A tryptophan set in a helix was the most distinctive residue of the site studied here, a patch of helix, strand and loop on a Nudix hydrolase domain-containing protein from Priestia koreensis. The binder was a nanobody. Nothing was tested at the bench, and all structures and binding effects were computed.

Target sequence: MSADYNRRLGVYAICEKDGKLLVVDKRTGPYRGRIDLPGGGVESFETIEEALKREIREETGLNVIESVRLGMSDFLLPFSAEETGYHMAIMYHLLSWEGSVTPVANQFSGQDADGARWVHPDDIKVETASPLVIEAMKWLKTGSLTDHTTVFDHWTIHSKTTQHDTF

Starting nanobody: QVQLQESGGGLVQAGGSLRLSCAASGSTFPIFRMGWYRQAPGKQRELVAAITIGGFTKYANSVKGRFTISRDNAANTVYLQMNSLKPEDTAVYYCNVDYLVGGRPGANYWGQGTQVTVSS

The predicted pose of the binder on its target:
Amino acid sequence: MSADYNRRLGVYAICEKDGKLLVVDKRTGPYRGRIDLPGGGVESFETIEEALKREIREETGLNVIESVRLGMSDFLLPFSAEETGYHMAIMYHLLSWEGSVTPVANQFSGQDADGARWVHPDDIKVETASPLVIEAMKWLKTGSLTDHTTVFDHWTIHSKTTQHDTF
Amino acid sequence: QVQLQESGGGLVQAGGSLRLSCAASGSTFPIFRMGWYRQAPGKQRELVAAITIGGFTKYANSVKGRFTISRDNAANTVYLQMNSLKPEDTAVYYCNVDYLVGGRPGANYWGQGTQVTVSS
């Protein structure tokens, strides 16, 4: 018997400044076409905190100075009758950092995110956000992460732009 | 350890304005919620306004539209702008902060209070 979910473990940051949340625009994966939290997977050669610092620097340009681990959030994402994603997210709050967010769209091609930007909570829509962003909004409002697996009935993966596949 | 320094109270005529400030120091834990409560003579302490680290606000019905809460997260400081003051706003105003401990709100502290008196 196989318990073969499409599994991902990653580390992610809730970074808030002046009432705004730092997000990235996803280009690939189950959250493509949505905003997501900056972060990513943990490589075999690094700790969770090392992965956090690396991912934040790569995706946003910020150098993390202080952070607090908030806990874990996890999401069960049925893509189809045959394929379900299981995303386990270790959640941090960033207390302090050096640097300024730079638009990354002009720095590197081939990144899995289009750029980092500050967004006001009022501009965040459920249909264009990852579950991680929604969880971050809950934490920013209540001080709590969800204490159980968030199970979706269905997860729509947004299609890439038609310009990606020109003939 | 934790210190809350309130300022900005005083005497003002009805219709006037005041701005309260409260700066928190003495802990490295993040402050989840900051806010203001007030207590008039013979009455129980009541919430006036609160603001979370994410900028979400809550106001007592009696002050909506007249008072505005804001915070500066880098300075660990909360502000209450009080406009169109009424004699009924006369009270001691207390700063309250709630720190995150272990990823949850769990360490609550009060200021000493600052008097606001609104004369008719």
């Amino acid at each position: 018997m196989s318990a073969d979910y499409n599994r991902r473990l990653g580390v992610y940051a809730i970074c808030e400044k002046d009432g705004k949340l730092l997000v990235v625009d996803k280009r690939t994966g189950p959250y493509r076409g949505r905003i997501d939290l900056p972060g990513g997977g943990v490589e075999s050669f690094e700790t969770i905190e090392e992965a956090l610092k690396r991912e934040i620097r790569e995706e946003t340009g910020l150098n993390v100075i202080e952070s607090v681990r908030l806990g874990m959030s996890d999401f069960l994402l049925p893509f189809s009758a045959e394929e379900t994603g299981y995303h386990m997210a270790i959640m941090y709050h960033l207390l302090s950092w050096e640097g300024s967010v730079t638009p990354v769209a002009n720095q590197f091609s081939g990144q899995d995110a289009d750029g980092a930007r500050w967004v006001h909570p009022d501009d965040i829509k459920v249909e264009t956000a990852s579950p991680l962003v929604i969880e971050a909004m809950k934490w920013l409002k209540t001080g709590s992460l969800t204490d159980h697996t968030t199970v979706f009935d269905h997860w729509t993966i947004h299609s890439k732009t038609t310009q990606h596949d020109t003939f | 350890q934790v210190q809350l320094q309130e300022s900005g109270g005083g005497l003002v005529q009805a219709g006037g304005s005041l701005r309260l400030s409260c700066a928190a120091s003495g802990s490295t834990f993040p402050i989840f919620r900051m806010g203001w409560y007030r207590q008039a003579p013979g009455k129980q302490r009541e919430l006036v306004a609160a603001i979370t680290i994410g900028g979400f606000t809550k106001y007592a019905n009696s002050v909506k539209g007249r008072f505005t809460i804001s915070r500066d997260n880098a300075a660990n400081t909360v502000y209450l702008q009080m406009n169109s003051l009424k004699p009924e706003d006369t009270a001691v105003y207390y700063c309250n902060v709630d720190y995150l401990v272990g990823g949850r709100p769990g360490a609550n502290y009060w200021g000493q209070g600052t008097q606001v008196t609104v004369s008719s």

Numbering ran sequentially along each chain rather than by an antibody scheme. Initially, the binder's CDR2 met the target helix carrying Trp139, Leu140 and Lys141, flanked by CDR1 and CDR3, while framework Asn73 hydrogen-bonded to target Glu16. Each mutant was built from and compared with the best design so far, called the reference.

## Mutant 1: K58D/A107L

Neither Lys58 in the binder's CDR2 nor Ala107 in CDR3 made steady contact with the target. The predicted effect of K58D/A107L on binding was strongly favorable, and this mutant became the reference. The new side chains also stayed clear of the target, but binder Gly103 gained a backbone hydrogen bond to target Trp139. An indirect effect on CDR3 was plausible, although neither mutation could be credited alone.

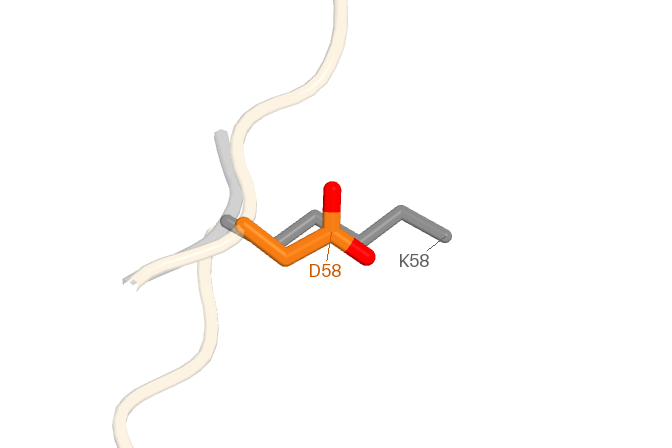
K58D, with no target residue near enough to draw; close-ups show old side chains in gray, new ones in orange and target residues in blue. Throughout, dashed lines are the polar contacts of just the one model drawn; the text follows the consensus of the predictions, so the two can differ.

## Mutant 2: G54N/F56D

In CDR2, Gly54 grazed target Glu16, Gly19, Pro121 and Leu140, while Phe56 rested against Pro121, Met137, Leu140 and Lys141. For modelled binding, G54N/F56D was very harmful. No reliable binding geometry emerged. Aspartate probably suited the largely nonpolar pocket poorly, and asparagine may have crowded the space beside it.

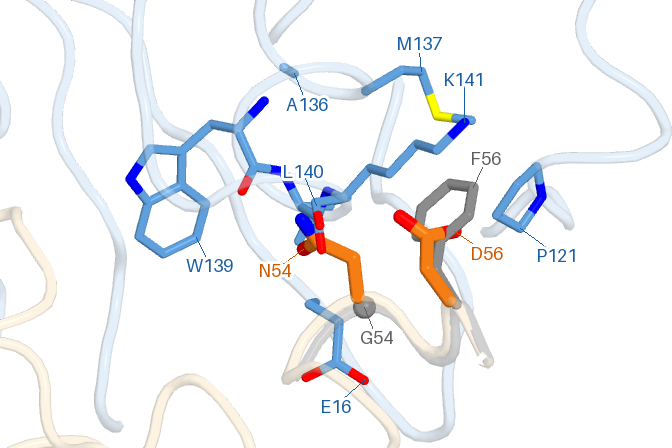
G54N/F56D laid onto the reference pose, near target Glu16, Pro121, Met137, Leu140 and Lys141.

## Mutant 3: G54P/G103Y

These mutations replaced Gly54, at the edge of target Leu140, and Gly103, whose backbone bonded to target Trp139. The mutant's predicted grip was far looser than before. It could not be placed with confidence. Glycine permits backbone angles that other residues resist, so either loop might have been distorted.

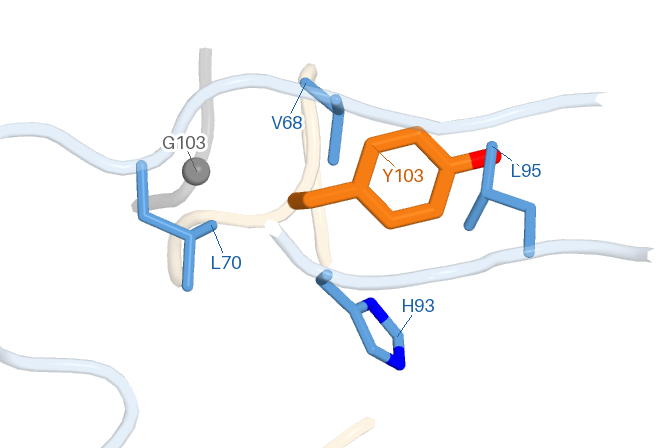
G103Y beside target Val68, Leu70, His93 and Leu95.

## Mutant 4: G54P/P105H

Proline at the lightly contacting position 54 was here paired with histidine in place of CDR3 Pro105, which lay against target Gly143. All told, G54P/P105H was predicted to bind much more weakly. Its position on the target was uncertain. The recurring G54P was a suspect, but losing the rigid ring at 105 could also have loosened CDR3.

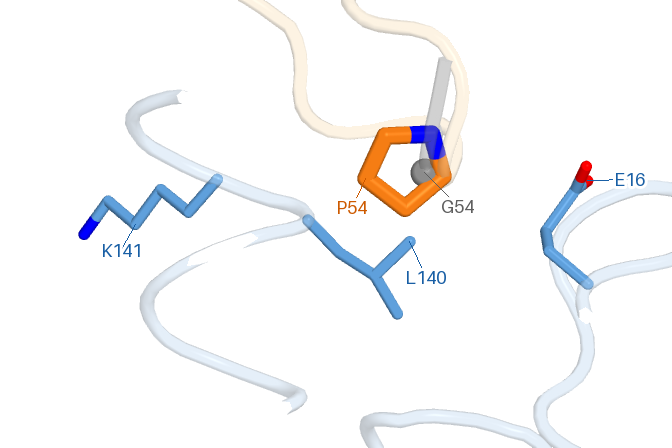
G54P superimposed on the reference pose, with target Glu16, Leu140 and Lys141.

## Mutant 5: T52I/I53L

Binder Thr52 hydrogen-bonded to the backbone of target Leu140, and its neighbor Ile53 packed against Trp139. T52I/I53L was expected to lower affinity sharply. No dependable pose was found. Isoleucine lacks threonine's hydroxyl, so a lost hydrogen bond offered one explanation, though altered branching at 53 may have contributed.

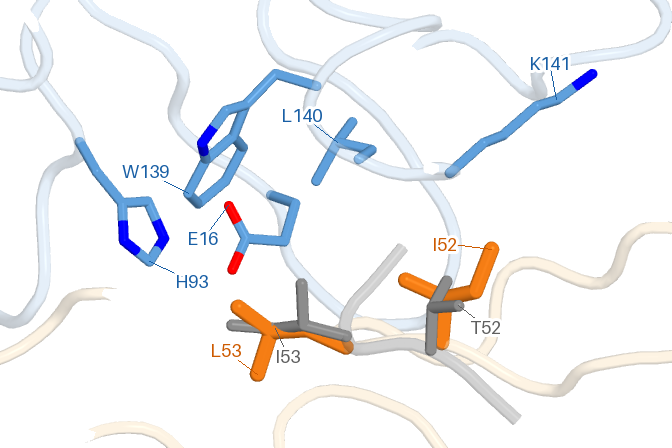
T52I/I53L among target Glu16, His93, Trp139, Leu140 and Lys141.

## Mutant 6: R104F/P105S

In CDR3, Arg104 brushed target Gly143 and Pro105 pressed against it. Introducing R104F/P105S greatly decreased the computed affinity. The binder shifted, and neither new residue held a steady contact. Binder Phe32 exchanged target Thr142 for Trp139, Thr52 bonded to Glu16 instead of Leu140, and Arg33 reached the Lys141 backbone, while the bond from Gly103 to Trp139 disappeared. The new contacts apparently did not compensate for the loss of CDR3's hold.

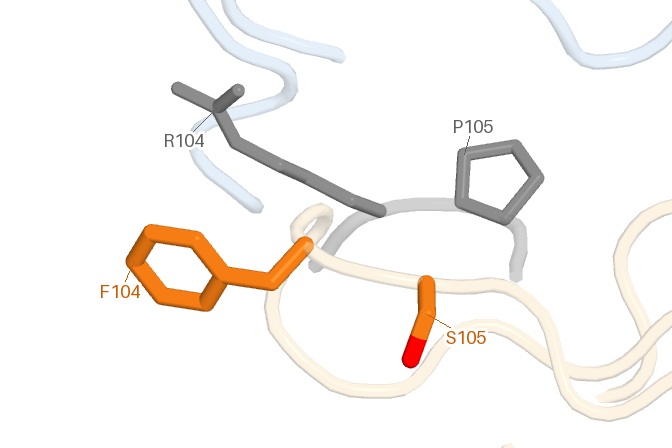
R104F/P105S with the reference binder laid onto the new pose and no target residue near enough to draw.

## Mutant 7: F32A/F56L

Phe32 in CDR1 covered target Leu140, Thr142 and Gly143, while Phe56 met Leu140 alongside Pro121, Met137 and Lys141. The computed effect of F32A/F56L on binding was strongly unfavorable. The complex had no convincing arrangement. Both replacements were smaller, and probably left too little nonpolar surface around Leu140.

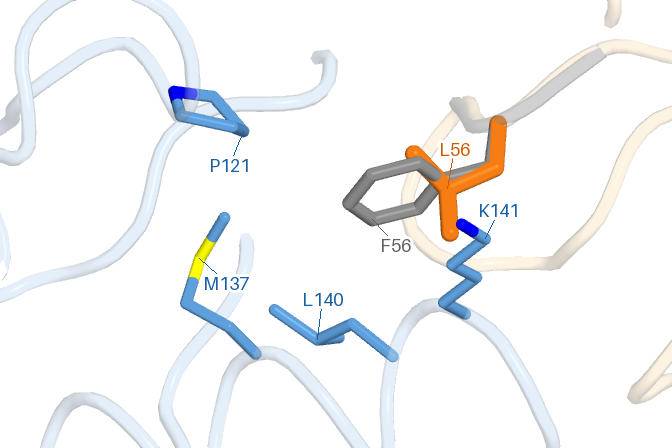
F56L laid onto the reference pose, facing target Pro121, Met137, Leu140 and Lys141.

## Mutant 8: F32M/F56W

The same phenylalanines flanking target Leu140 became a flexible methionine and a larger tryptophan. For predicted binding, F32M/F56W was severely detrimental. The pose was again unresolved. Since both replacements were hydrophobic, shape probably mattered as well as nonpolar character, at one position or both.

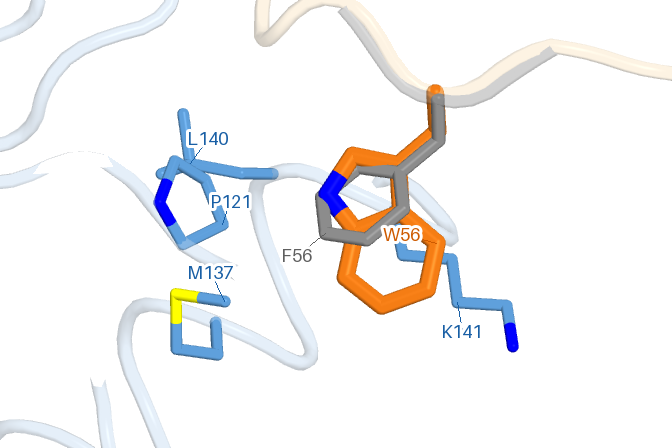
F56W overlaid on the reference pose, beside target Pro121, Met137, Leu140 and Lys141.

## Mutant 9: P30K/G102L

Pro30 in CDR1 packed against Leu95 on a target strand, and Gly102 in CDR3 only skimmed target Arg69. The mutant's modelled grip was tighter than before, and it became the reference, retaining K58D/A107L. Lys30 kept the packing and added a hydrogen bond to the Leu95 backbone, while Leu102 lightly touched Val68. Binder Ile53 now packed against target Glu16, and Phe56 lost contact with Met137. Lysine's long nonpolar stem and polar tip seemed suited to this strand, although its contribution was not separated from that of G102L.

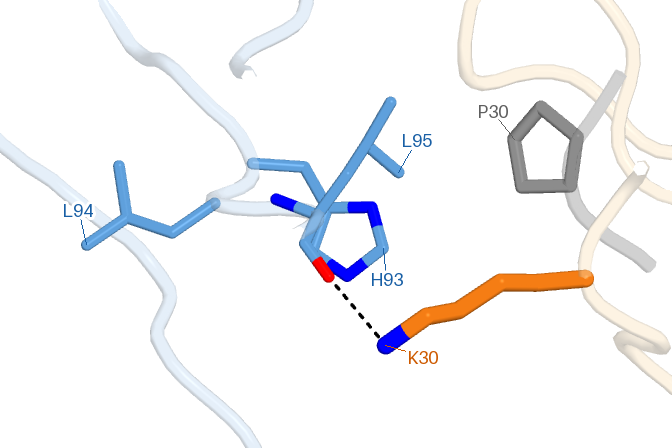
P30K next to target His93, Leu94 and Leu95.

## Mutant 10: F32E/I53K

Charged residues replaced Phe32, which covered target Leu140, Thr142 and Gly143, and Ile53, which leaned on Glu16. Overall, F32E/I53K was predicted to bind far more weakly. In a shifted pose, Glu32 hydrogen-bonded to target His93 and packed against it and Trp139, but lay near the like charge of Glu16, which Lys53 scarcely reached. Binder Arg33 bonded to the Lys141 backbone, and Thr52 and Gly54 to Glu16, whereas Lys30, Thr52 and Asn73 lost their earlier hydrogen bonds. Charge repulsion and lost aromatic packing were plausible causes.

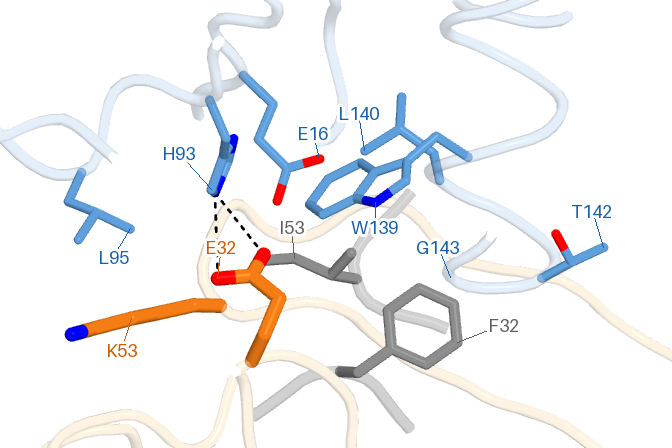
F32E/I53K amid target Glu16, His93, Trp139, Leu140, Thr142 and Gly143.

## Mutant 11: F56L/L107D

Binder Phe56 sat against target Pro121, Leu140 and Lys141, whereas Leu107 had no steady partner. F56L/L107D was expected to reduce affinity substantially. The binder moved, with Leu56 meeting Gly19, Pro121 and Leu140, and Asp107 remaining out of contact. Binder Lys30 left target Leu95 for a salt bridge with Glu66, and Phe32 traded Thr142 for His93 and Trp139. Leucine may have been too small to maintain the original seating, though an indirect effect of L107D remained possible.

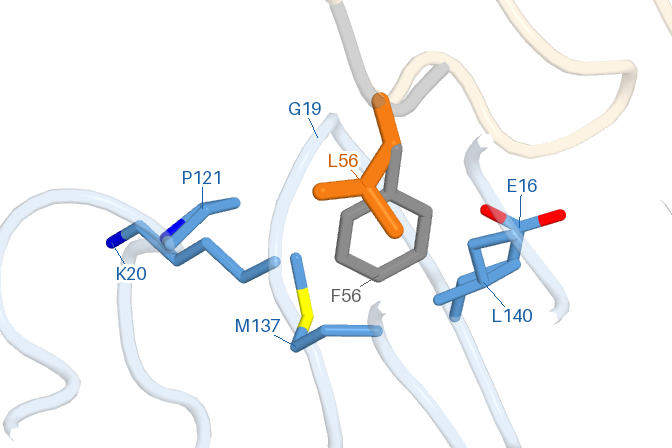
F56L with the reference binder laid onto the new pose, near target Gly19, Pro121, Met137 and Leu140.

## Mutant 12: F56L/L102Y

Leucine again replaced Phe56 in the pocket beside target Leu140, while tyrosine replaced Leu102, which brushed Val68. Introducing F56L/L102Y markedly decreased the predicted affinity. Tyr102 still only brushed Val68, but Leu56 now met Gly19, Pro121 and Met137, and binder Lys30 and Phe32 changed partners as in mutant 11. A similar displacement with a different accompanying mutation pointed to F56L as the likely cause.

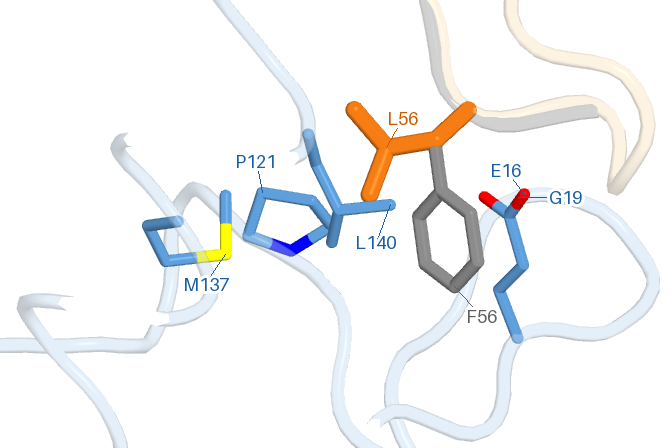
F56L with the reference binder superimposed on the new pose, showing target Glu16, Gly19, Pro121, Met137 and Leu140.

## Mutant 13: G54Y/R104G

Binder Gly54 lay just within reach of target Gly19, Pro121 and Leu140, as Arg104 did of Gly143. The modelled effect of G54Y/R104G on binding was highly unfavorable. No trustworthy pose resulted. As with asparagine and proline, position 54 may have lacked room for tyrosine, although glycine at 104 could also have made CDR3 too flexible.

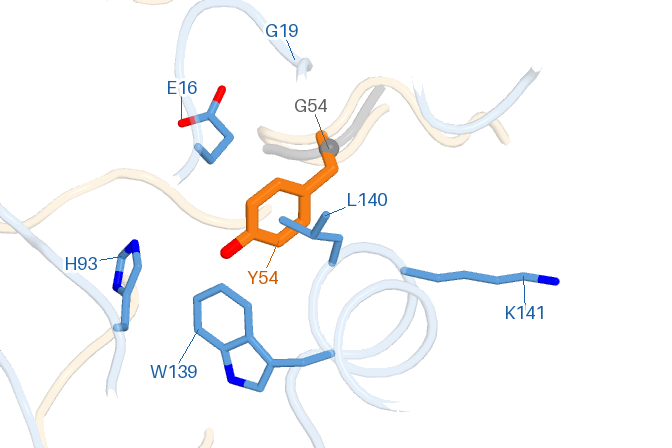
G54Y laid onto the reference pose, among target Glu16, Gly19, Trp139, Leu140 and Lys141.

## Mutant 14: F32Y/R104I

Phe32, lying over target Leu140, Thr142 and Gly143, gained a hydroxyl, and Arg104, at the fringe of Gly143, became isoleucine. For computed binding, F32Y/R104I was very damaging. The binder had no well-defined position. The ring at 32 may have fitted too closely to accept an addition, or Arg104 may have mattered more than its slight contact suggested; the contacts did not settle this.

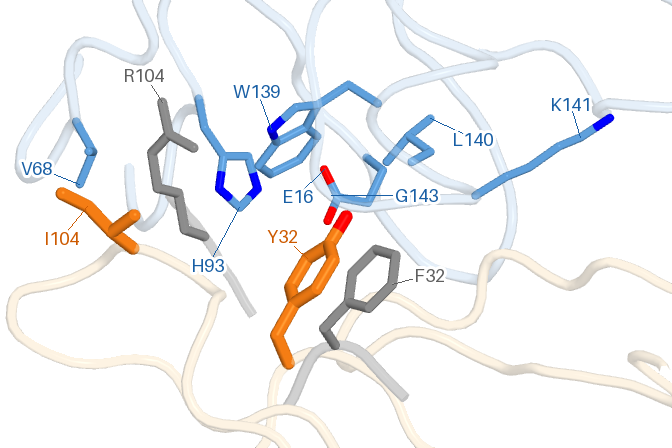
F32Y/R104I with target Glu16, His93, Trp139, Leu140, Lys141 and Gly143.

## Mutant 15: T52G/F56Y

In CDR2, Thr52 bonded to the target's Leu140 backbone, and Phe56 packed against Pro121, Leu140 and Lys141. The predicted grip of T52G/F56Y was much looser than the reference's. Its placement remained uncertain. Glycine, like isoleucine earlier, removed the hydroxyl at 52, while tyrosine added one in a mostly nonpolar pocket; either could have been responsible.

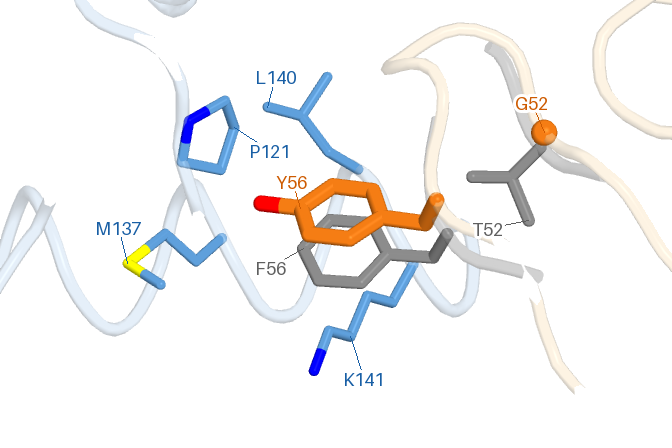
T52G/F56Y near target Pro121, Met137, Leu140 and Lys141.

## The resulting design

The best design was mutant 9, carrying P30K/K58D/G102L/A107L. It had a confidently modelled interface and was predicted to bind far more strongly than the starting nanobody.

Final sequence: QVQLQESGGGLVQAGGSLRLSCAASGSTFKIFRMGWYRQAPGKQRELVAAITIGGFTDYANSVKGRFTISRDNAANTVYLQMNSLKPEDTAVYYCNVDYLVLGRPGLNYWGQGTQVTVSS

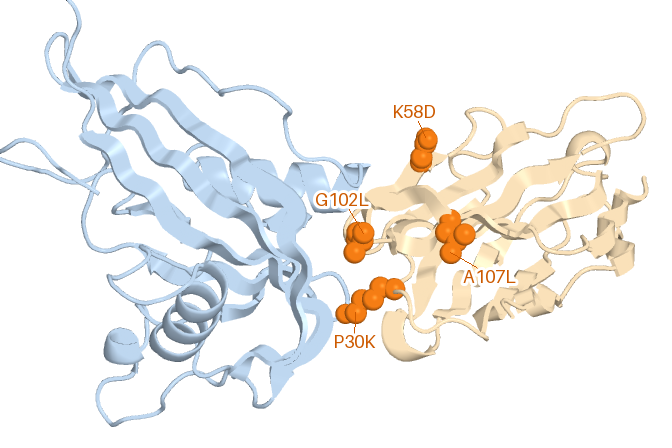
The final complex, with the target in pale blue, the binder in pale orange and side chains differing from the start as orange spheres.

The predictions favored a binder that enclosed target Leu140 with phenylalanines at 32 and 56, a hydrogen-bonding threonine at 52 and a glycine at 54. Around this core, they favored Ile53 and Asn73 against target Glu16, Leu100 and the Gly103 backbone against Trp139, and Pro105 against Gly143, with Arg104 retained. Both gains arose at the periphery, one from Asp58 with Leu107, and the other from Leu102 with Lys30, whose long side chain could both pack against and bond to target Leu95.

The predictions disfavored mutants that resized or added polarity to the phenylalanines, placed an acid near target Glu16, removed the hydroxyl at 52, or replaced the glycines at 54 and 103 or the proline at 105. Because mutations were always paired, these preferences were inferred rather than isolated.